# Tuning a helical minibinder against MAV_1800

The target, UPF0310 protein MAV_1800: MTNWINTVSRDHVEAGVRGRFTQANHGKPHMLRKMARGDWIVFYSPKTVYPDGEPLQAFTAIGQVADDEPYRAEMTPDFQPWRRKVDFLDCTQTPIRPLIDQLDFIEDKARWGYKFRFGVFKIDDHDLEVIRSAMTDS

The starting binder, a 76-residue miniprotein: HETVIERLRRFIADAKRKMERAARLMARYRARRARLGPGDEDERAEISEKIDMLKLIYHFNRELYMSARAELRRRQ

Co-folded model of the target and the binder:
């Protein structure tokens, strides 16, 4: 079982939560192929609205991969994005700043946002539990 | 105290605004992409990705708009 962060604006996360999916960032489905059923995905939103909305810097959703392989959503003839099905947990939007010191994947606290440039990346079980507890407690 | 009809109308207006914003941004990016030359392959790919990201936002809000308008018609 692998744990993932997916970096995407809140408006994209809202669409995915409603449709129970995660979509390939930047049209690059290869990361979706690496995900297995039961993997955890945490969504981090640097901004509220794509591409130039207000700063947010919060974890906005969390769920588990609910399928065995990527599928194409045939929305229109010119828009057929790759997706994975996701079972989302009830959670609360959780700012990242109070958690920075507890997260192992943040190697440089002064440049804590650097890792998110990679879009989709793996995190260890410790980091998942820090984030999941913060998003689901209260 | 806002009524159900008033909340629904505000929701419809909000969905329309978001849909139209995405459409305007896509149109600007398409125009910019059309001006690029053969040597601009990296920028062309970047713009195409932005358009694809905006397509999700456009279609999501279009569905909300259409659904909410149908609900409003049922209540009138």
């Amino acid at each position: 079982m692998t744990n993932w962060i997916n970096t995407v604006s809140r408006d994209h996360v809202e669409a995915g939560v409603r449709g129970r999916f995660t979509q390939a960032n930047h049209g690059k489905p290869h990361m979706l192929r690496k995900m297995a059923r039961g993997d955890w995905i945490v969504f981090y939103s640097p901004k509220t609205v794509y591409p130039d909305g207000e700063p947010l810097q919060a974890f906005t959703a969390i769920g588990q991969v609910a399928d065995d392989e990527p599928y194409r959503a045939e929305m229109t003839p010119d828009f057929q994005p790759w997706r994975r099905k996701v079972d989302f947990l009830d959670c609360t939007q959780t700012p990242i700043r109070p958690l920075i010191d507890q997260l192992d994947f943040i190697e440089d606290k002064a440049r804590w946002g650097y890792k998110f440039r990679f879009g989709v990346f793996k995190i260890d079980d410790h980091d998942l539990e820090v984030i999941r507890s913060a998003m689901t407690d209260s | 105290h806002e009524t159900v009809i008033e909340r629904l109308r505000r929701f419809i207006a909000d969905a329309k605004r978001k849909m139209e914003r995405a459409a305007r941004l896509m149109a600007r990016y398409r125009a910019r992409r059309a001006r690029l030359g053969p040597g601009d392959e990296d920028e062309r790919a970047e713009i195409s990705e932005k358009i694809d990201m905006l397509k999700l936002i456009y279609h999501f809000n279009r569905e909300l708009y259409m659904s909410a308008r149908a609900e409003l018609r049922r209540r009138q």

The site on the target combines a helix bearing Asp11, His12, Ala15 and Arg18, a strand bearing Phe21 and Gln23, and loops around His26, Tyr50 and Phe79. The binder meets it mainly with its second helix, while the first runs past the Tyr50 loop.

All structures and outcomes here are model predictions, untested by experiment. Each mutant is built on, and compared with, the best design so far, called the baseline. Mutations always refer to the binder.

## Helix 1 and the target's Tyr50 loop

Binding under p.Arg21Leu is predicted to be severely impaired. The binder's Arg21 donates a hydrogen bond to the backbone of the target's Tyr50. Leucine is shorter, has no side-chain donor and keeps no stable contact. New contacts elsewhere, with the target's Met75 and Glu14, evidently do not compensate.

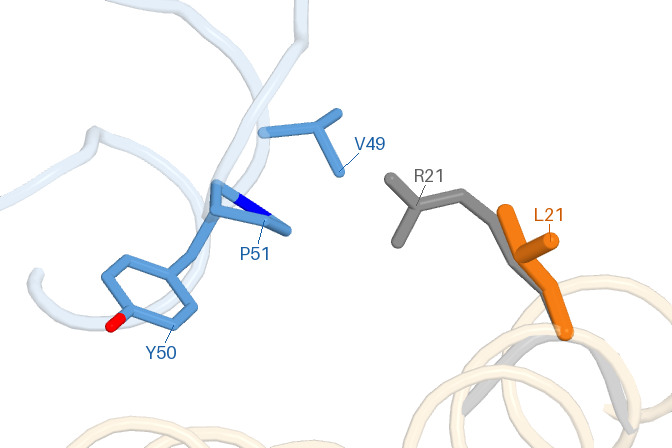
Close-up of p.Arg21Leu by Val49, Tyr50 and Pro51 of the target, with the old side chain gray, the new one orange and target residues blue. The close-ups each come from a single predicted structure, whose polar contacts are dashed; the text counts only contacts that most of the models share.

The mutation p.Arg21Phe is likely detrimental to binding too, though less so. The ring only grazes the target's Tyr50, while the binder's Leu25 gains contact with the target's Pro51. Neither hydrophobic residue can supply the hydrogen bond, which probably explains both losses. Arg21 stays.

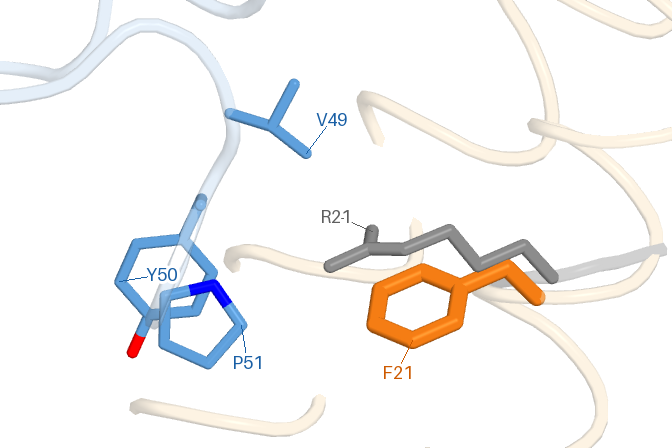
Close-up of p.Arg21Phe with the target's Val49, Tyr50 and Pro51.

## Helix 2, from the target's Ala15 to its Phe79 loop

The p.Phe60Leu mutant is predicted to be a far worse binder than the baseline. The binder's Phe60 rests against the target's Ala15 and Arg18, and with leucine the model cannot place the binder reliably. Hydrophobicity alone seems insufficient here; the ring's breadth may matter.

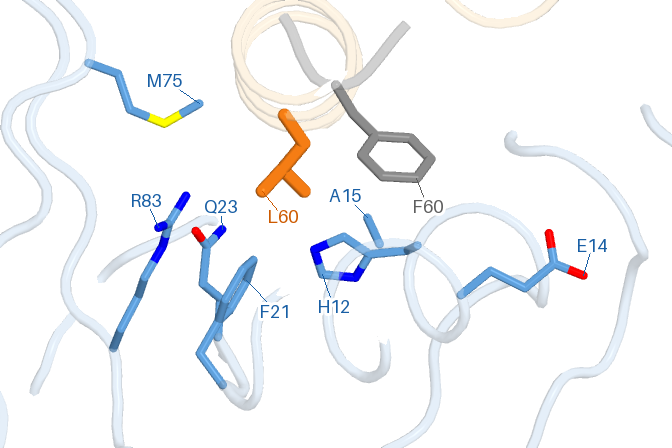
Close-up of p.Phe60Leu among target residues including His12, Ala15, Phe21 and Met75.

Swapped into the baseline, p.Asp52Ser with p.Lys55Tyr impairs predicted binding. Binder position 52 only brushes the target's Phe79, before and after. Lys55 has a salt bridge to the target's Asp78 and a hydrogen bond to its backbone, and tyrosine gives up both while lying against the target's Thr76 and Phe79. The lost charge pairing is a suspect, but this mutant alone cannot separate the mutations.

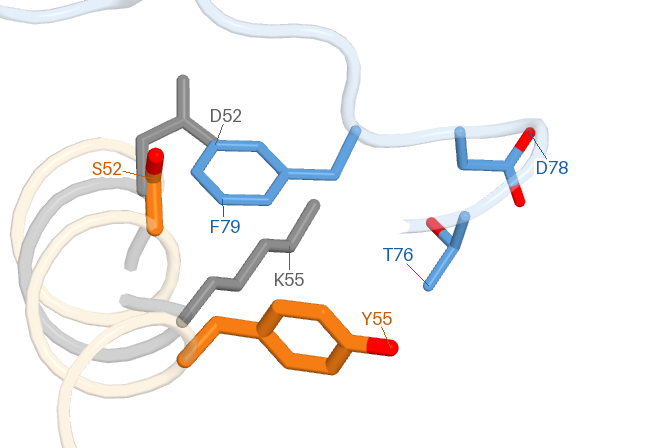
Close-up of p.Lys55Tyr and p.Asp52Ser with the target's Thr76, Asp78 and Phe79.

For p.Leu56Ala, the prediction is greatly reduced binding. The binder's Leu56 sits centrally, among the target's His12, Ala15, Phe21, Gln23 and Phe79. With alanine, no dependable binding arrangement emerges, presumably because a methyl group leaves that space unfilled.

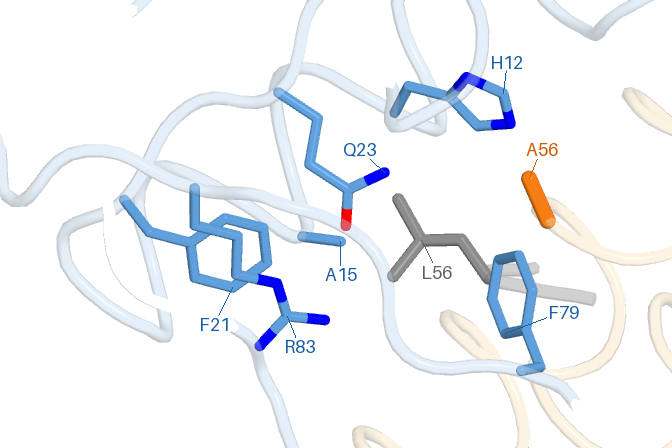
Close-up of p.Leu56Ala with the target's His12, Ala15, Phe21, Gln23 and Phe79.

The modeled complex suggests that p.Lys55Tyr on its own loosens binding. Tyrosine keeps contact with the target's Phe79 but again drops the bonds to Asp78, and the binder's His59 trades Phe79 for the target's Met75. This mutation is therefore enough to account for the earlier double mutant's decline. The starting design remains the baseline.

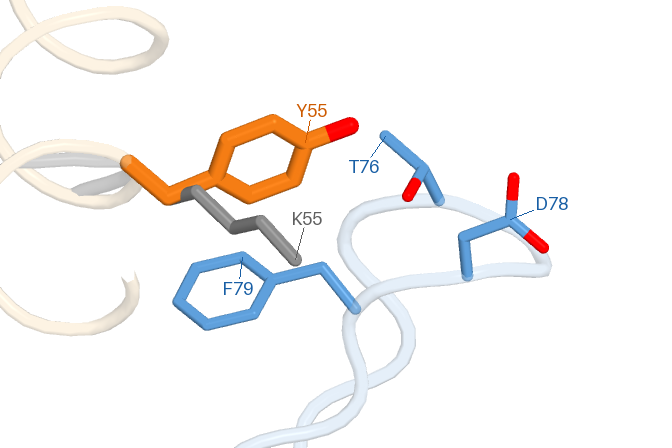
Close-up of p.Lys55Tyr with the target's Thr76, Asp78 and Phe79.

Binding under p.Asp52Tyr with p.His59Tyr is predicted to improve. Where aspartate hardly reaches the target, the binder's Tyr52 lies against the target's His26, Gly27 and Phe79. Tyr59 keeps the Phe79 contact and adds the target's Met75 and Thr76. Broad rings plausibly cover these loops better, although the credit cannot be divided between them.

Other binder residues adjust. Phe11 meets the target's Arg18, Tyr29 meets its Pro51, and Leu56 exchanges Ala15 and Phe21 for Pro81. Lys55 loses its hydrogen bond to the target's Asp78, so that bond appears dispensable here. Both tyrosines enter the baseline.

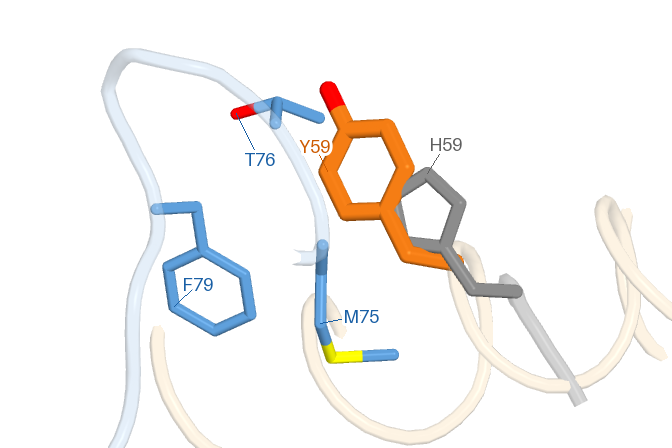
Close-up of p.His59Tyr with the target's Met75, Thr76 and Phe79.

## Helix 2 along the target's His26, Tyr50 and His12

Together, p.Glu49Lys and p.Tyr52Gln are likely very detrimental to binding. The binder's Lys49 still touches the target's His26 but lacks glutamate's hydrogen bond to it. Gln52 retains the target's Phe79 and lets go of His26 and Gly27. Both mutations loosen the hold on one loop, so either could be responsible.

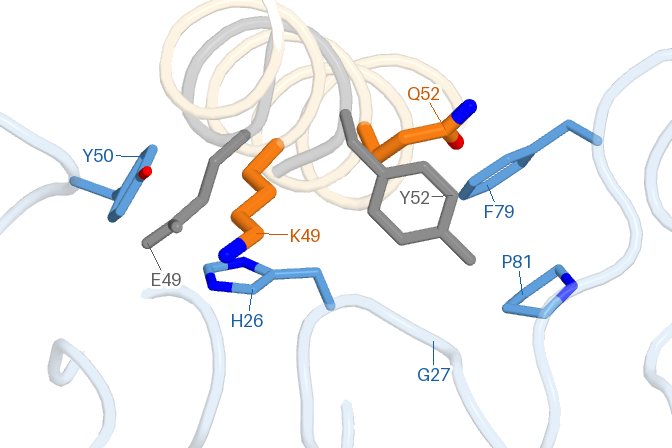
Close-up of p.Tyr52Gln and p.Glu49Lys with the target's His26, Gly27, Tyr50 and Phe79.

The p.Lys50Glu mutant is expected to bind far worse than the baseline. The binder's Lys50 lies against the target's Tyr50, whereas glutamate hydrogen-bonds to it, and the binder's Tyr29 loses the target's Pro51. Lysine's long hydrocarbon stem and positive charge may suit an aromatic ring better. An added hydrogen bond need not be a net gain.

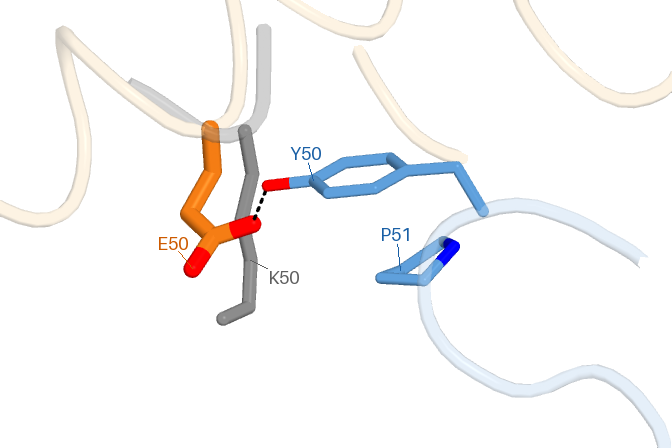
Close-up of p.Lys50Glu with the target's Tyr50 and Pro51.

Introducing p.Ile57Pro leaves predicted binding about the same. The binder's Ile57 touches the target's Asp11 and His12; proline keeps only His12. The binder's Lys55 regains its bonds to the target's Asp78, perhaps offsetting contacts lost at the target's Arg18, Tyr50 and Pro51. The tolerance is surprising, since proline usually disrupts helices. The baseline keeps isoleucine.

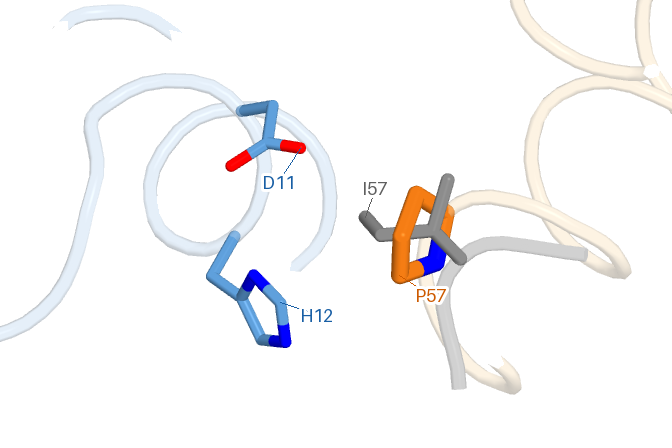
Close-up of p.Ile57Pro with the target's Asp11 and His12.

For p.Ile57Val with p.Phe60Ser, the predicted result is much weaker binding. Valine keeps only the target's His12. Serine hydrogen-bonds to the target's Gln23 but abandons Ala15, Arg18 and Phe21, which the binder's Phe60 covers in this baseline. New salt bridges to the target's Glu14 and Arg83 bring no rescue. Given the leucine result, losing the ring is a plausible cause, though valine may contribute.

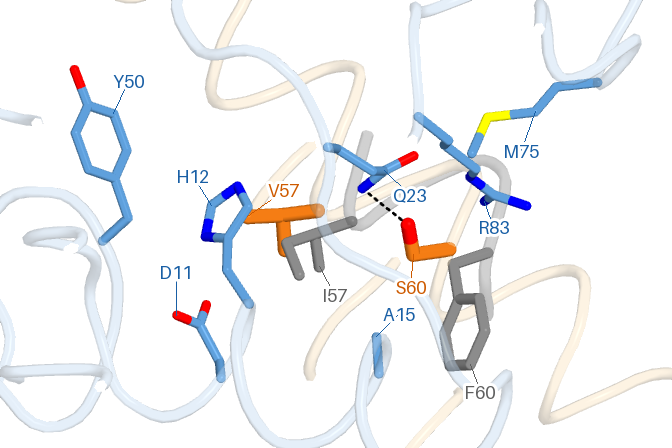
Close-up of p.Phe60Ser and p.Ile57Val with target residues including Asp11, His12, Ala15 and Gln23.

The modeled complex suggests that p.Tyr52Ile with p.Lys55Met greatly loosens binding. Both new side chains touch the target's Phe79, as the old ones do, but isoleucine does not reach the target's His26 or Gly27. Like glutamine, it fails to span the two loops. Removing the lysine's charge may add to the cost.

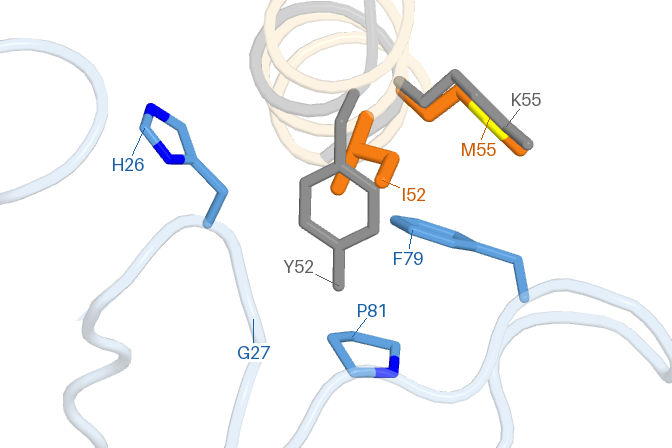
Close-up of p.Tyr52Ile and p.Lys55Met with the target's His26, Gly27, Phe79 and Pro81.

Binding under p.Ile57Val with p.Leu64Met is predicted to be badly impaired. Valine only skims the target's Asp11 and His12, while methionine preserves leucine's contact with the target's Arg18. Contacts with the target's Tyr50 and Pro51 also lapse. The proline mutant tolerates similar losses, so these do not readily explain such a large drop.

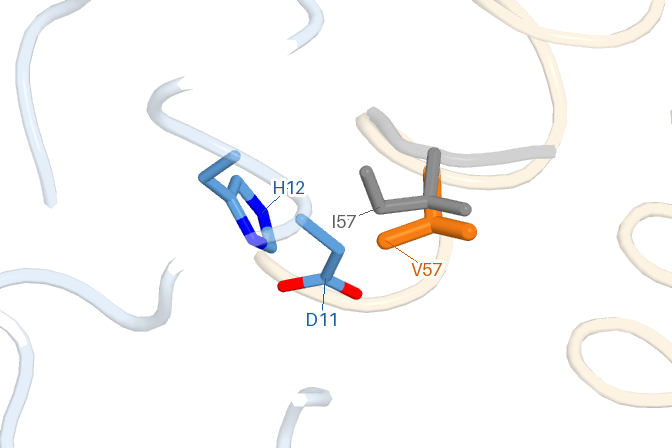
Close-up of p.Ile57Val with the target's Asp11 and His12.

The pair p.Glu49Lys and p.Phe60Met is likely detrimental to binding. The binder's Lys49 leaves the target's His26 and only brushes its Tyr50. Met60 holds the target's Ala15 and Phe21 but swaps Arg18 for Met75. The decline is milder than with leucine or serine at position 60, hinting that flexible methionine partly replaces the ring, although the accompanying mutations differ.

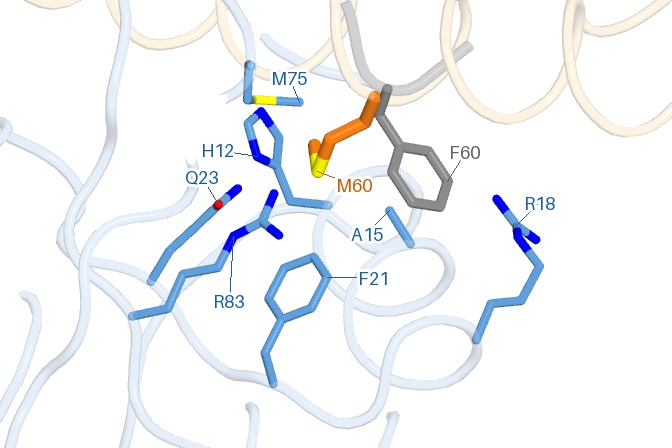
Close-up of p.Phe60Met with target residues including Ala15, Arg18, Phe21 and Met75.

The p.Tyr52Thr mutant is predicted to be a much poorer binder than the baseline. Tyrosine's bridge between the target's His26 and Phe79 loops is removed, and the model finds no convincing placement for the binder. This single mutation shows that the baseline depends on Tyr52, probably for its reach and flat surface.

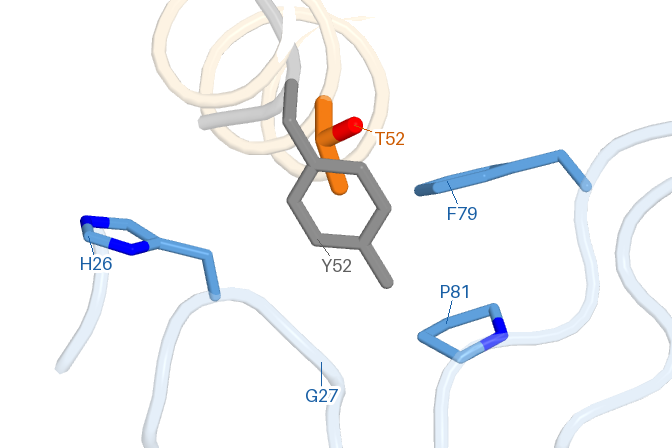
Close-up of p.Tyr52Thr with the target's His26, Gly27, Phe79 and Pro81.

Swapped into the baseline, p.Glu49His boosts predicted binding. Histidine preserves glutamate's hydrogen bond and close contact with the target's His26, and adds a hydrogen bond to the backbone of the target's Asn25. The binder's Tyr52 also gains one to the backbone of the target's Ala24. Imidazole can both donate and accept hydrogen bonds, which may suit this loop's exposed polar groups. His49 joins the baseline.

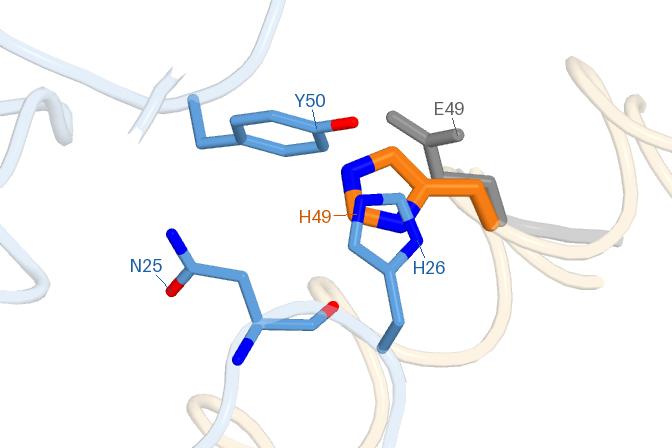
Close-up of p.Glu49His with the target's Asn25, His26 and Tyr50.

## Around the target's His12 and Pro51

For p.Ile57Phe, the model predicts sharply reduced binding. The ring leaves the target's Asp11 and His12 for its Val49, Tyr50 and Pro51, and the whole binder shifts. Despite new contacts, the binder's Arg21 and His49 lose their hydrogen bonds to the target backbone. Phenylalanine is probably too bulky for the space isoleucine occupies.

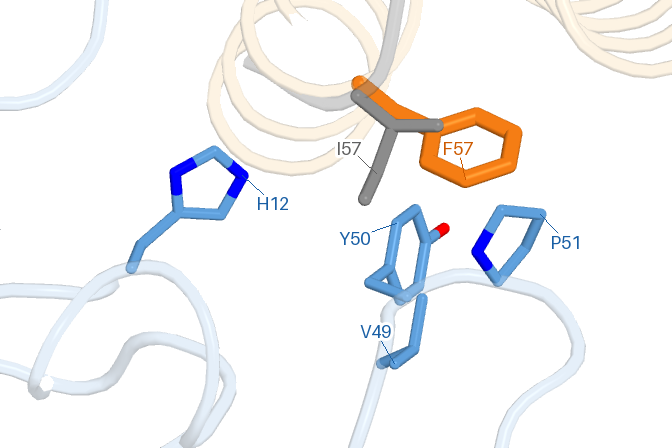
Close-up of p.Ile57Phe with the target's His12, Val49, Tyr50 and Pro51, the old binder overlaid on the new pose.

The modeled complex suggests that p.Tyr29Phe does not appreciably change binding. Either ring rests on the target's Pro51, so the hydroxyl seems unnecessary. The binder's Tyr52 loses its hydrogen bond to the target's Ala24 without evident cost, suggesting that this bond is not the main benefit of His49. Tyr29 is retained.

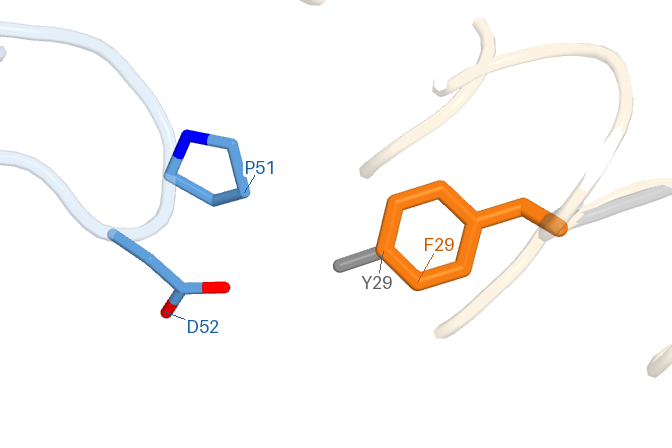
Close-up of p.Tyr29Phe with the target's Pro51 and Asp52.

## The whole interface

The best design carries p.Glu49His, p.Asp52Tyr and p.His59Tyr. It is predicted to bind far better than the starting design, with a confidently modeled interface.

Its sequence: HETVIERLRRFIADAKRKMERAARLMARYRARRARLGPGDEDERAEISHKIYMLKLIYYFNRELYMSARAELRRRQ

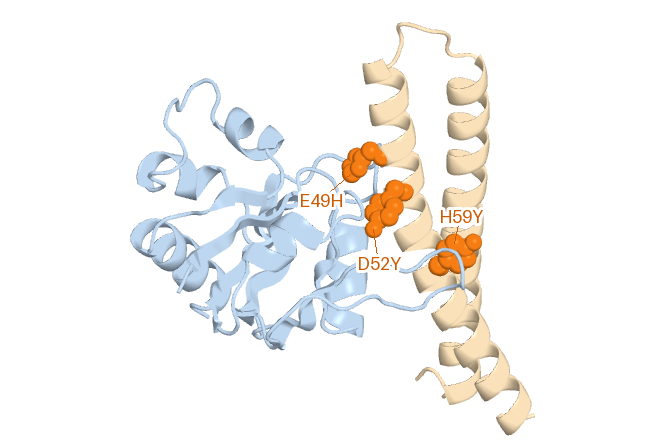
The final complex, with the target pale blue, the binder pale orange and side chains that differ from the start as orange spheres.

The predictions favor a hydrophobic and aromatic face on binder helix 2. Leu56 fills the center near the target's His12 and Phe79, and Phe60 covers its Ala15, Arg18 and Phe21. Tyr52 spans the His26 and Phe79 loops. Tyr59 lies against the target's Met75, Thr76 and Phe79, though its separate contribution is untested.

Around that core, they favor polar groups that reach the target's backbone: the binder's His49 at the target's Asn25 and Arg21 at its Tyr50. Lysine is preferred to glutamate at binder position 50 and to tyrosine at 55. Position 29 accepts tyrosine or phenylalanine, and position 57 takes isoleucine or, unexpectedly, proline.

The changes to avoid, by these predictions, are smaller side chains at binder positions 52, 56 and 60, hydrophobic replacements for Arg21, and a bulky ring at 57. Extra hydrogen bonds or salt bridges are not expected to repay the loss of close packing against this target.